User: The target here is a protein annotated as a transposase or an inactivated derivative, from Chitinibacteraceae. Its site mixes demands: a strand edge with backbone groups to pair, a greasy surface rich in aromatic rings, and charges of both signs close by. A binder has to satisfy all of them at once. The target sequence is: MMPPFTLLQLVVEPVDMRLGIEGLSTKIHASLQHSPLEGAAYAFRNQRSNRLKVLLWDRSGVWLAQRRLHHGRFVWPQAGDALFTLDAAQWQWLVSGVDWQRLSPPPLPEYAY
The starting minibinder, the first incumbent, is: MELDFDEDDFFELEFYSFDNNGNKTRYVRFRFTPNPSSEEITQPFYELADEFGSSMSRLFEFFEFFLELFLLFFRERR

The predicted pose of the binder on its target:
Amino acid sequence: MMPPFTLLQLVVEPVDMRLGIEGLSTKIHASLQHSPLEGAAYAFRNQRSNRLKVLLWDRSGVWLAQRRLHHGRFVWPQAGDALFTLDAAQWQWLVSGVDWQRLSPPPLPEYAY
Amino acid sequence: MELDFDEDDFFELEFYSFDNNGNKTRYVRFRFTPNPSSEEITQPFYELADEFGSSMSRLFEFFEFFLELFLLFFRERR
Repeated sequence: MMPPFTLLQLVVEPVDMRLGIEGLSTKIHASLQHSPLEGAAYAFRNQRSNRLKVLLWDRSGVWLAQRRLHHGRFVWPQAGDALFTLDAAQWQWLVSGVDWQRLSPPPLPEYAY
Repeated sequence: MELDFDEDDFFELEFYSFDNNGNKTRYVRFRFTPNPSSEEITQPFYELADEFGSSMSRLFEFFEFFLELFLLFFRERR
């Protein structure tokens, strides 16, 4: 499954899930100190990491997808940066790893393409 | 505190279009519960085509991507 967008970034800091598109866009601006990139997707989590919102900015408008887990949590990076950029493989791990522990650790930077 | 509907899995897709001044002009929202019927899956495609035209826009790509992604999670729950 290949994402239709050119860039996926996770906002590392949890957000209030009552925020809509305007509030989430403000969070992106504060984190990046500039506007969201066209064609990029930005993912947000709540404090418990059981809710996900993805904001996708496009020329025709903006998509907001949201998901709540009945069980489990989205695995989220704890890097020091405000944003964490995912590649396609890491996106699959985020989605597929919600309810299960992998046998191997996350990919090491030296082995990522 | 034990309302099953409030605790059940769901996903929701919203789309907003903007005019030249940045104001929202059109809004659609689709909400899916676990195990949606074929009609519940295909009806949003017809609504998008009717509301925004049937162009080969990235809108259908984004919708299909998120739908497949979250339906995979629903299929693992029985």

Advisor: One caution first: the structures are models, and computation alone judges whether a mutation helps, hurts or leaves binding unchanged. Nothing here is measured.

User: Start with the mutant E14L, F62Y, L69Y. Binder E14 pairs backbone to backbone with target L64, F62 packs against P4, L56 and W63, and L69 lies on W91 and V95. How does it bind compared with the incumbent?

Advisor: It is predicted to bind about as well, so the incumbent stays. L14 keeps the strand pairing and adds packing on L64 and Q66. Y62 gains a hydrogen bond to target D58, while Y69 trades V95 for Q92 and bonds to the backbone of M1. The new polar contacts may simply offset what is lost elsewhere; the contacts don't settle it.

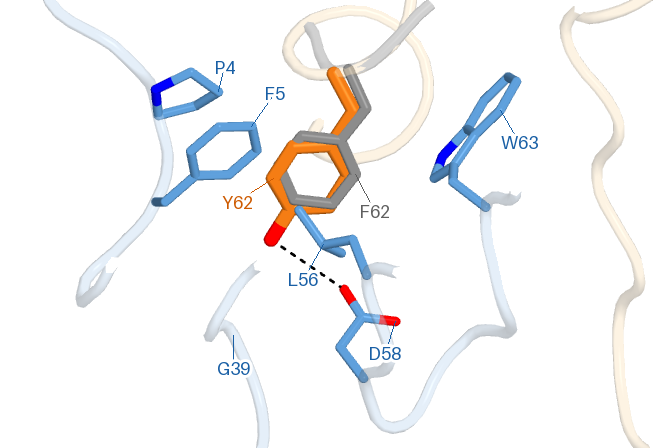
Close-up of F62Y, with the old side chain gray, the new one orange, and target residues P4, F5, G39, L56, D58 and W63 blue. Here and below, any dashes link polar atoms that lie close in one sampled model; the text follows the consensus of the predictions, so the two can differ.

User: Does F18M with F70A improve binding, or is it a liability? Binder F18 packs on target G61 and V62, and F70 on L52 and R67.

Advisor: A liability, by prediction: the mutant ranks worse and is dropped. The model offers no dependable pose, so the new contacts can't be read. Both mutations remove an aromatic ring, and F70A also removes much of the side chain's bulk, so lost packing is a plausible cause. Neither is tested alone.

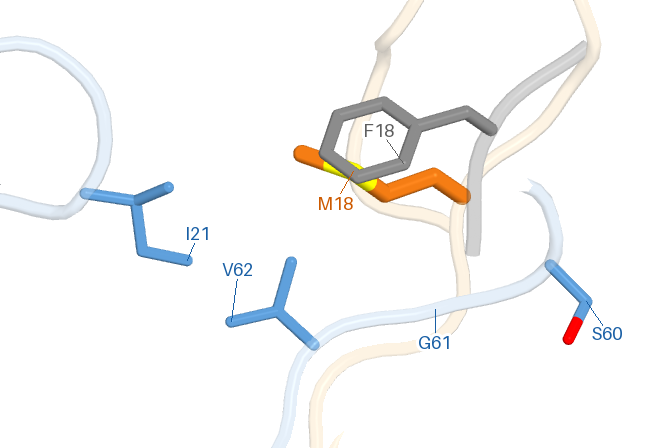
Close-up of F18M, with target residues I21, S60, G61 and V62.

User: Tell me if F18Y, L69P and F70Q together compromise binding. The incumbent still has F18 on G61 and V62, L69 on W91 and V95, and F70 on L52 and R67.

Advisor: Yes, predicted binding is weaker, and the incumbent stands. Again the model can't place the mutant reliably. Proline is a poor fit inside a helix, which makes L69P a natural suspect, but F70Q also puts a polar group where a ring was packing. The trio can't separate them.

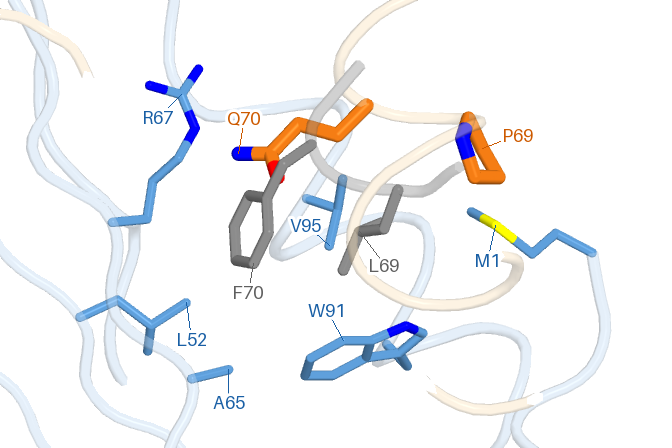
Close-up of F70Q and L69P, the variant laid onto the earlier design's pose, with target residues M1, L52, A65, R67, W91 and V95.

User: Next, D6E and F62R. Binder D6 only grazes target R68; F62 packs on P4, L56 and W63. How does this mutant compare?

Advisor: It is predicted to bind far more tightly, and it becomes the incumbent. R62 still lies against L56 and W63 but now forms a salt bridge with target D58. E6 has no steady contact. The likely reason is that a positive charge answers D58 while the long side chain keeps some of the greasy packing, though D6E came along too.

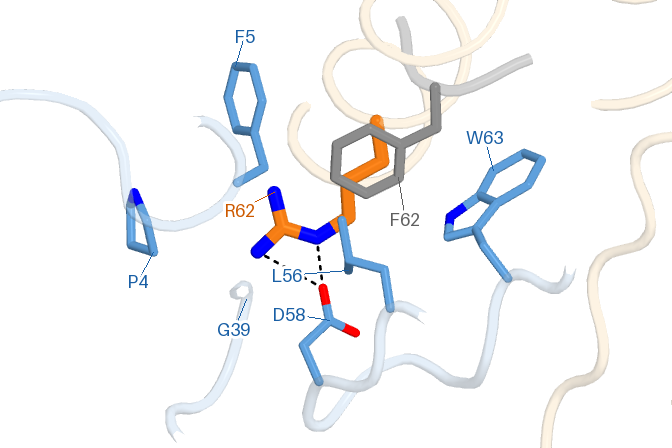
Close-up of F62R, with target residues P4, F5, G39, L56, D58 and W63.

User: On that new incumbent, do F10W, E61R and L69M improve binding, or are they a liability? Binder F10 lightly touches Q66, R67 and R68, E61 touches nothing steadily, and L69 packs on W91.

Advisor: Together they are a liability in the predictions, plainly worse, so the incumbent is unchanged. Yet the contacts look respectable: W10 packs on Q66 and R68 and pairs backbone to backbone with R68, and M69 covers W91 and Q92. F65 does lose its packing on L56. The contacts don't explain the result.

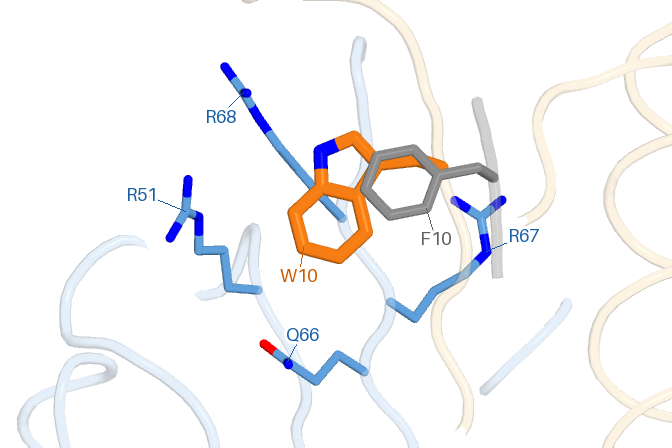
Close-up of F10W, with target residues R51, Q66, R67 and R68.

User: F10W returns with E12I and L72A. Binder F10 has its light touch on Q66, R67 and R68; E12 pairs with Q66 through its backbone and also hydrogen-bonds to it through its side chain; L72 packs on Q92. Is binding compromised?

Advisor: No, it is predicted to be stronger, and this mutant becomes the incumbent. The pose shifts. W10 packs on R67 and its backbone bonds there too; I12 keeps only the backbone pairing, and A72 touches nothing steadily. Binder F5 now packs across Q66, R67 and R68, although D9 loses its salt bridge with R67. A broad ring lying on arginine may help, but the gain belongs to the trio.

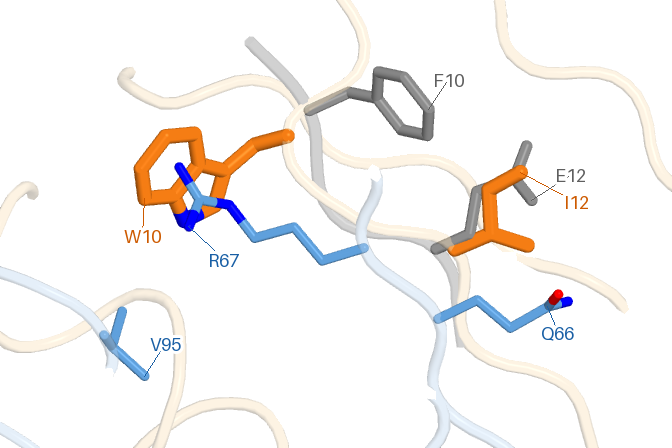
Close-up of F10W and E12I, the old binder laid onto the new pose, with target residues Q66, R67 and V95.

User: How does the mutant R62S, E68Y, F70E bind relative to this incumbent? R62 holds the salt bridge with D58 and packs on L56 and W63, E68 has no steady contact, and F70 packs on L52, A65, R67 and W91.

Advisor: Far more weakly, the predictions say, so it is not carried forward. There is no trustworthy pose to read. Serine is too short and uncharged to replace arginine opposite D58, and F70E puts a charge into a largely greasy pocket. Either could explain the loss.

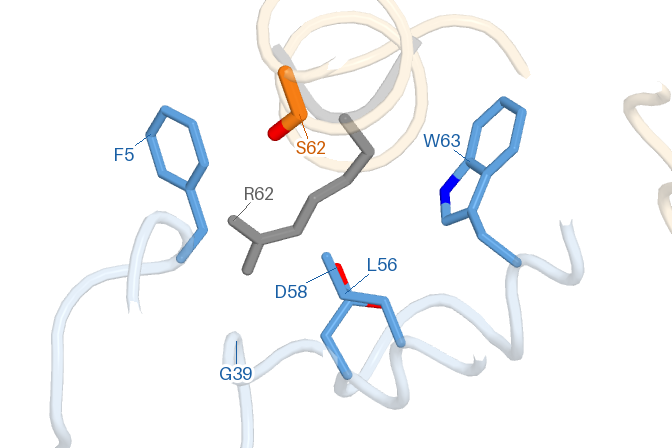
Close-up of R62S, the variant laid onto the earlier design's pose, with target residues F5, G39, L56, D58 and W63.

User: Y16I, E61L and F65W: improvement or liability? Binder Y16 packs on I21 and pairs backbone to backbone with V62, E61 is free of steady contact, and F65 packs on target F5, T6, A41 and L56.

Advisor: A predicted liability, plainly worse, and the incumbent holds. I16 keeps both of its contacts, and L61 only brushes P3. W65 moves onto M2, P3, F5 and W91, giving up T6, A41 and L56. Perhaps the larger ring no longer fits that pocket, though the other two mutations can't be excluded.

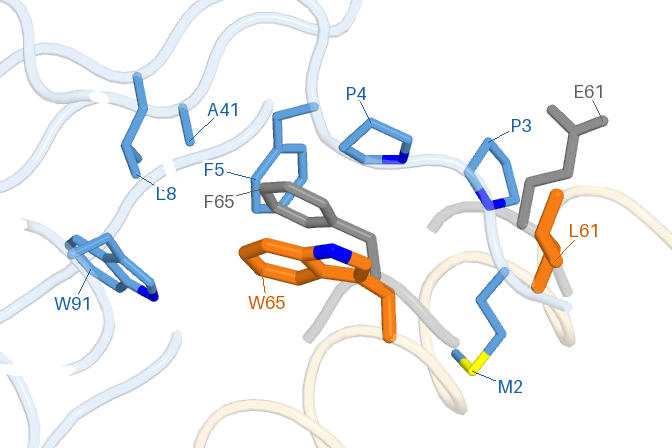
Close-up of F65W and E61L, with target residues M2, P3, P4, F5, L8, A41 and W91.

User: Tell me whether E14G, L48N and R77Q hurt. Binder E14 pairs backbone to backbone with L64, L48 packs on W63, and R77 has no steady contact.

Advisor: They do, by a large margin in the predictions, and the incumbent remains. The mutant's pose is too uncertain to give new contacts. Glycine is flexible and may loosen the strand, while asparagine is a polar substitute for a leucine that packs on tryptophan. The damage can't be divided among the three.

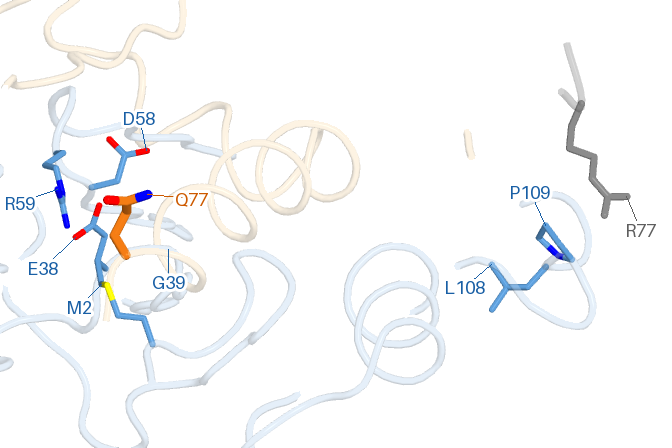
Close-up of R77Q, the variant laid onto the earlier design's pose, with target residues M2, E38, G39, D58, R59, L108 and P109.

User: How does L13Y, F18L, E61Q compare with the incumbent? L13 packs on W63 and A65, F18 on V62, and E61 has no steady partner.

Advisor: It is predicted to bind far more weakly and is set aside. No reliable pose emerges. Tyrosine is bulkier than leucine and carries a polar group, so it may not fit between W63 and A65. That is a guess, since F18L also changes a packing residue.

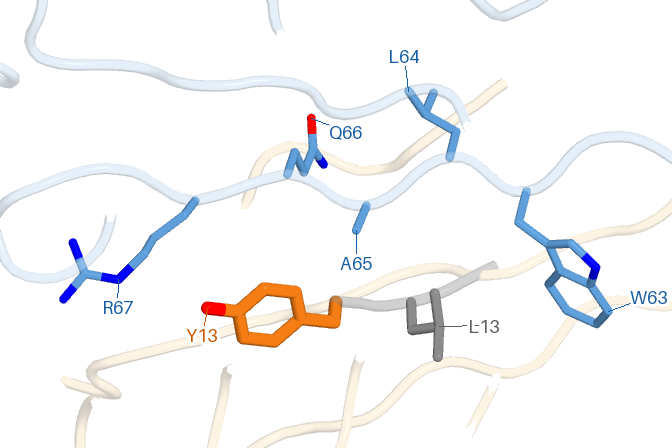
Close-up of L13Y, with target residues W63, L64, A65, Q66 and R67.

User: Does the mutant F5N, E7Q, Y16M help, or is it a liability? Binder F5 packs on Q66, R67 and R68, the backbone of E7 bonds to H70, and Y16 packs on I21 while pairing with V62.

Advisor: It is a heavy liability in the predictions; the incumbent stays. The pose shifts, N5 and Q7 lose their contacts, and M16 keeps its own. One possible reason is that E7Q removes a negative charge near the target's arginines, but F5N strips away packing at the same time.

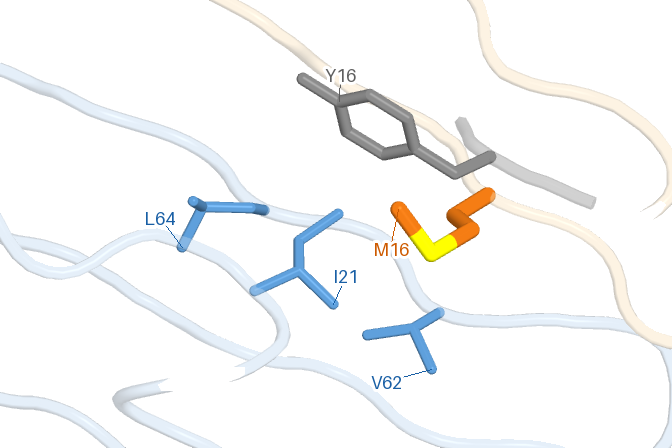
Close-up of Y16M, with target residues I21, V62 and L64.

User: Is binding compromised by E7A, R62E and F66M? E7 has its backbone bond to H70, R62 its salt bridge with D58 and packing on L56 and W63, and F66 packs on V54, L56, W63 and A65.

Advisor: Severely, according to the predictions, so the incumbent is kept. The model settles on no dependable pose. R62E reverses the charge and sets it against D58, where repulsion is expected. That is the simplest reading, but E7A and F66M may contribute.

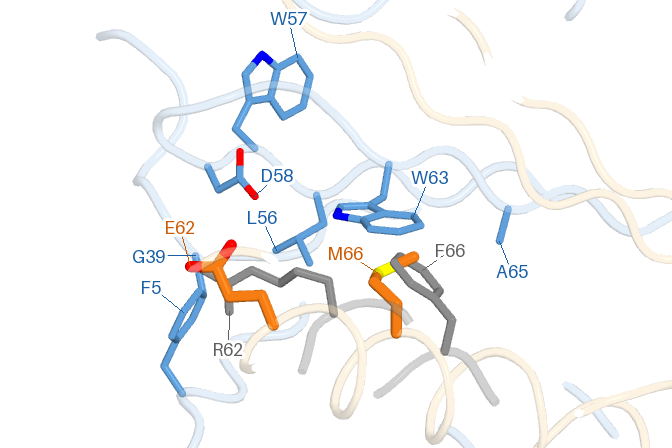
Close-up of R62E and F66M, with target residues F5, G39, L56, W57, D58, W63 and A65.

User: Now F5D, F11A and K24L. Binder F5 packs on Q66, R67 and R68, F11 lightly touches Q66 and R67, and K24 has no steady contact. How does the mutant bind?

Advisor: More tightly than the incumbent, by prediction, and it takes over that role. The pose shifts again. D5 merely grazes H70, A11 packs on R67, and L24 stays clear of the target. D9 regains its salt bridge with R67 and its side chain bonds to the backbone of H70. Less bulk at 5 and 11 may allow that approach, although no single mutation is isolated.

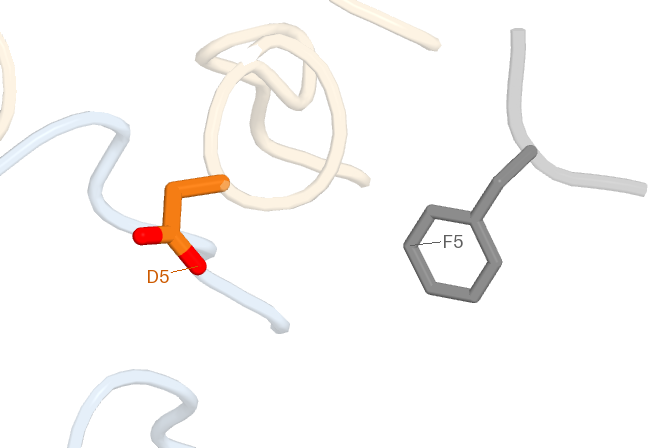
Close-up of F5D, the old binder laid onto the new pose, with no target residue close enough to be drawn.

User: Would L13A, E61R and E68P improve this one? L13 packs on W63, E61 brushes P4, and E68 has no steady contact.

Advisor: No, they are a predicted liability, and a large one; the incumbent stands. A13 merely grazes L64, R61 finds no steady contact, and P68 skims W91, Q92 and V95. D9 loses its salt bridge with R67. Alanine is probably too small to cover W63, but a proline placed in a helix is an equally fair suspect.

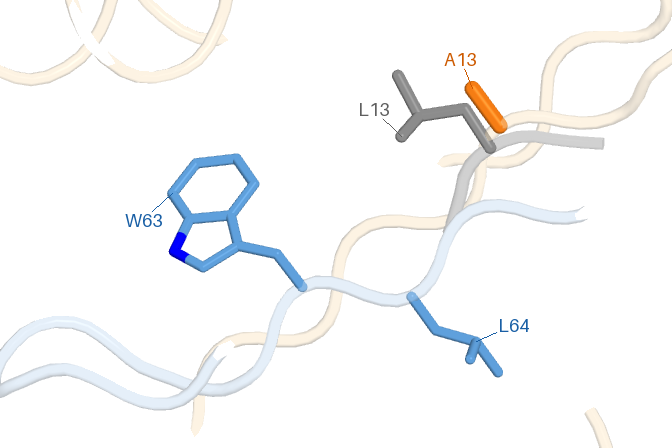
Close-up of L13A, with target residues W63 and L64.

User: Tell me if E7T, Y16F and E61R compromise binding. E7 now has no steady contact, Y16 packs on I21 and V62 and pairs with V62, and E61 brushes P4.

Advisor: Yes, the predicted loss is large, and nothing is carried forward. T7 brushes R68 and H70, F16 keeps the backbone pairing and packs on I21 and L64, and R61 only brushes target F5. W10's backbone bond to R67 disappears. E7T and E61R both remove negative charge from the binder, which may suit the target's arginines less well.

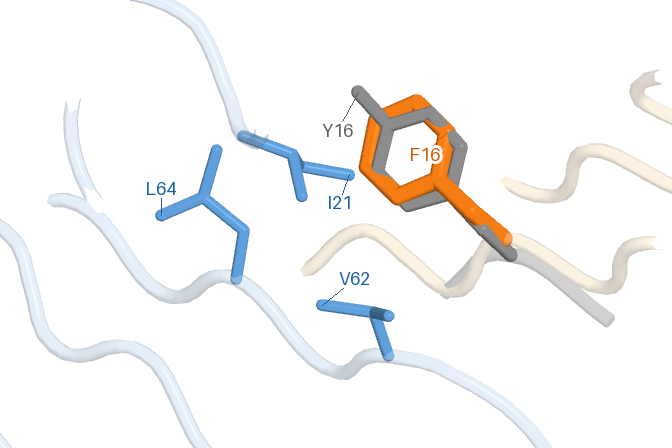
Close-up of Y16F, with target residues I21, V62 and L64.

User: How does S17Q, D50A, L59A compare? S17 skims S60 and G61, D50 touches nothing steadily, and L59 skims S60.

Advisor: It is predicted to bind about as well as the incumbent, which stays. The Q17 side chain bonds to the backbone of S60, while A50 and A59 have no steady contact. All three positions had little to lose, which probably explains the small effect.

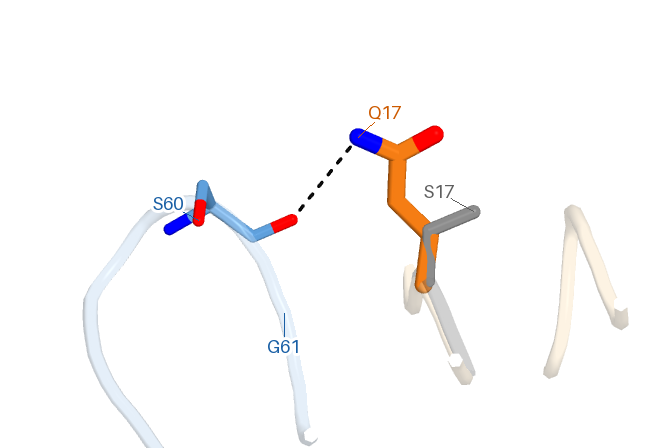
Close-up of S17Q, with target residues S60 and G61.

User: F15V, F18L and F74Y: better or a liability? F15 packs on S60, G61 and W63, F18 lightly touches I21 and V62, and F74 packs on R67.

Advisor: A liability, with predicted binding far weaker, so the incumbent is retained. V15 keeps only W63, L18 turns to W57, and Y74 loses its steady contact. D9's salt bridge with R67 goes as well. Valine is smaller than phenylalanine and likely covers less surface, but the three changes are inseparable.

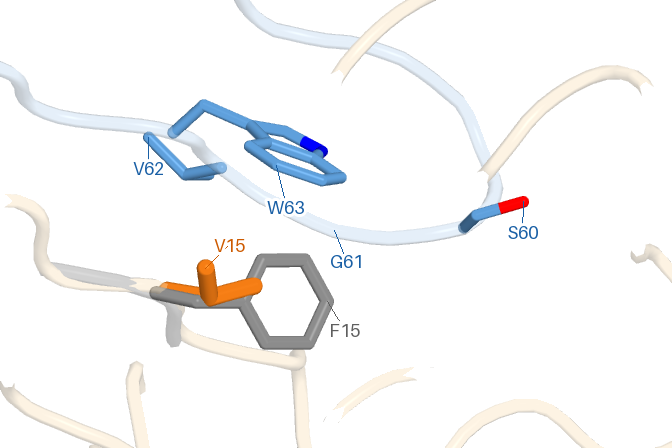
Close-up of F15V, with target residues S60, G61, V62 and W63.

User: And E7Y, W10F, A11V: is binding left intact? E7 has no steady contact; W10 packs on R51, Q66 and R68, with backbone bonds to R67 and R68; A11 packs on R67.

Advisor: No, it is predicted to be far weaker, and the incumbent stays. Y7 still touches nothing steadily, F10 and V11 make only light contact, and W10's backbone bonds are gone. Phenylalanine offers a smaller ring than tryptophan, a likely part of the loss, but E7Y also removes a negative charge.

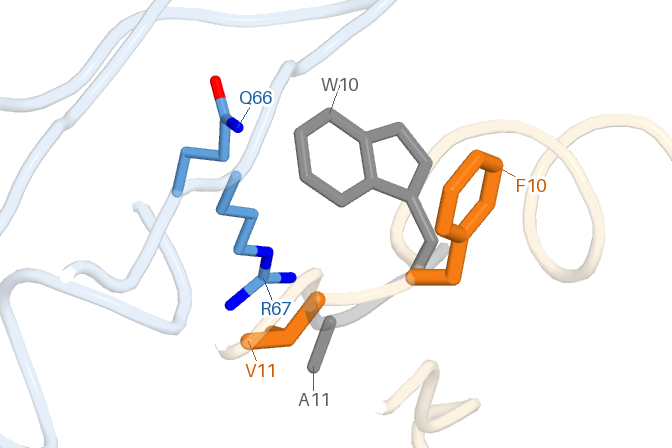
Close-up of W10F and A11V, the old binder laid onto the new pose, with target residues Q66 and R67.

User: Which design is best overall?

Advisor: The last incumbent, carrying D6E, F62R, F10W, E12I, L72A, F5D, F11A and K24L. It is predicted to bind far more tightly than the start.
Its sequence is: MELDDEEDDWAILEFYSFDNNGNLTRYVRFRFTPNPSSEEITQPFYELADEFGSSMSRLFERFEFFLELFLAFFRERR

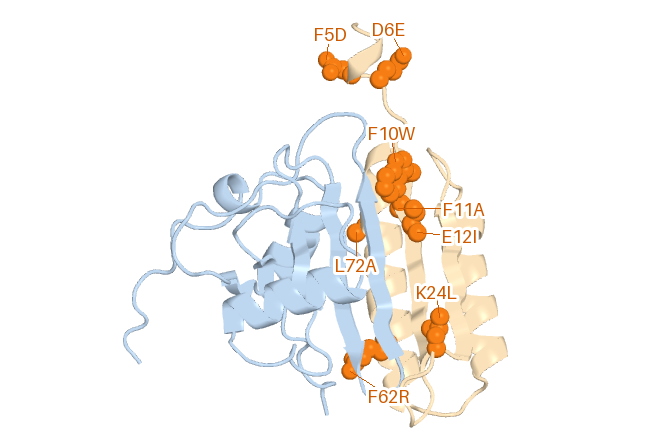
The whole final complex, target pale blue and binder pale orange, with the side chains that differ from the start as orange spheres.

User: So what does this target want from a binder?

Advisor: The predictions favor four things, most learned from mutations made in groups.

First, a long, positive side chain at 62, able to meet D58 and still lie on L56 and W63. Arginine arrived with a large gain, tyrosine was neutral in company, and mutants with serine or glutamate fell far behind.

Second, greasy bulk facing the target's hydrophobic surface. Keep L13 and F15 on W63, F65 and F66 around L56, and F70 near A65. Every mutant that changed one of these ranked worse, whether the replacement was smaller, polar or, at 13 and 65, larger. Avoid A, Q or E at 70.

Third, an intact binder strand from 10 to 16, pairing with the target's strand from V62 to R68. Side chains there can vary: I12 sits in the best design, and L14 was neutral in company. Glycine at 14 is a risk. W10 looks favorable beside the arginines, though it appeared in one losing trio as well as a winning one.

Fourth, negative charge near R67. D9 makes that salt bridge in the final model, and E7 is best left alone: Q, A, T and Y there all came with large losses, even though E7 itself ends without a steady contact. Small residues at 5 and 11 seem to suit this end.

Positions 17, 50 and 59 look tolerant. What to avoid is a charge that repels D58, a polar group in the greasy pocket, and proline within the binding helix.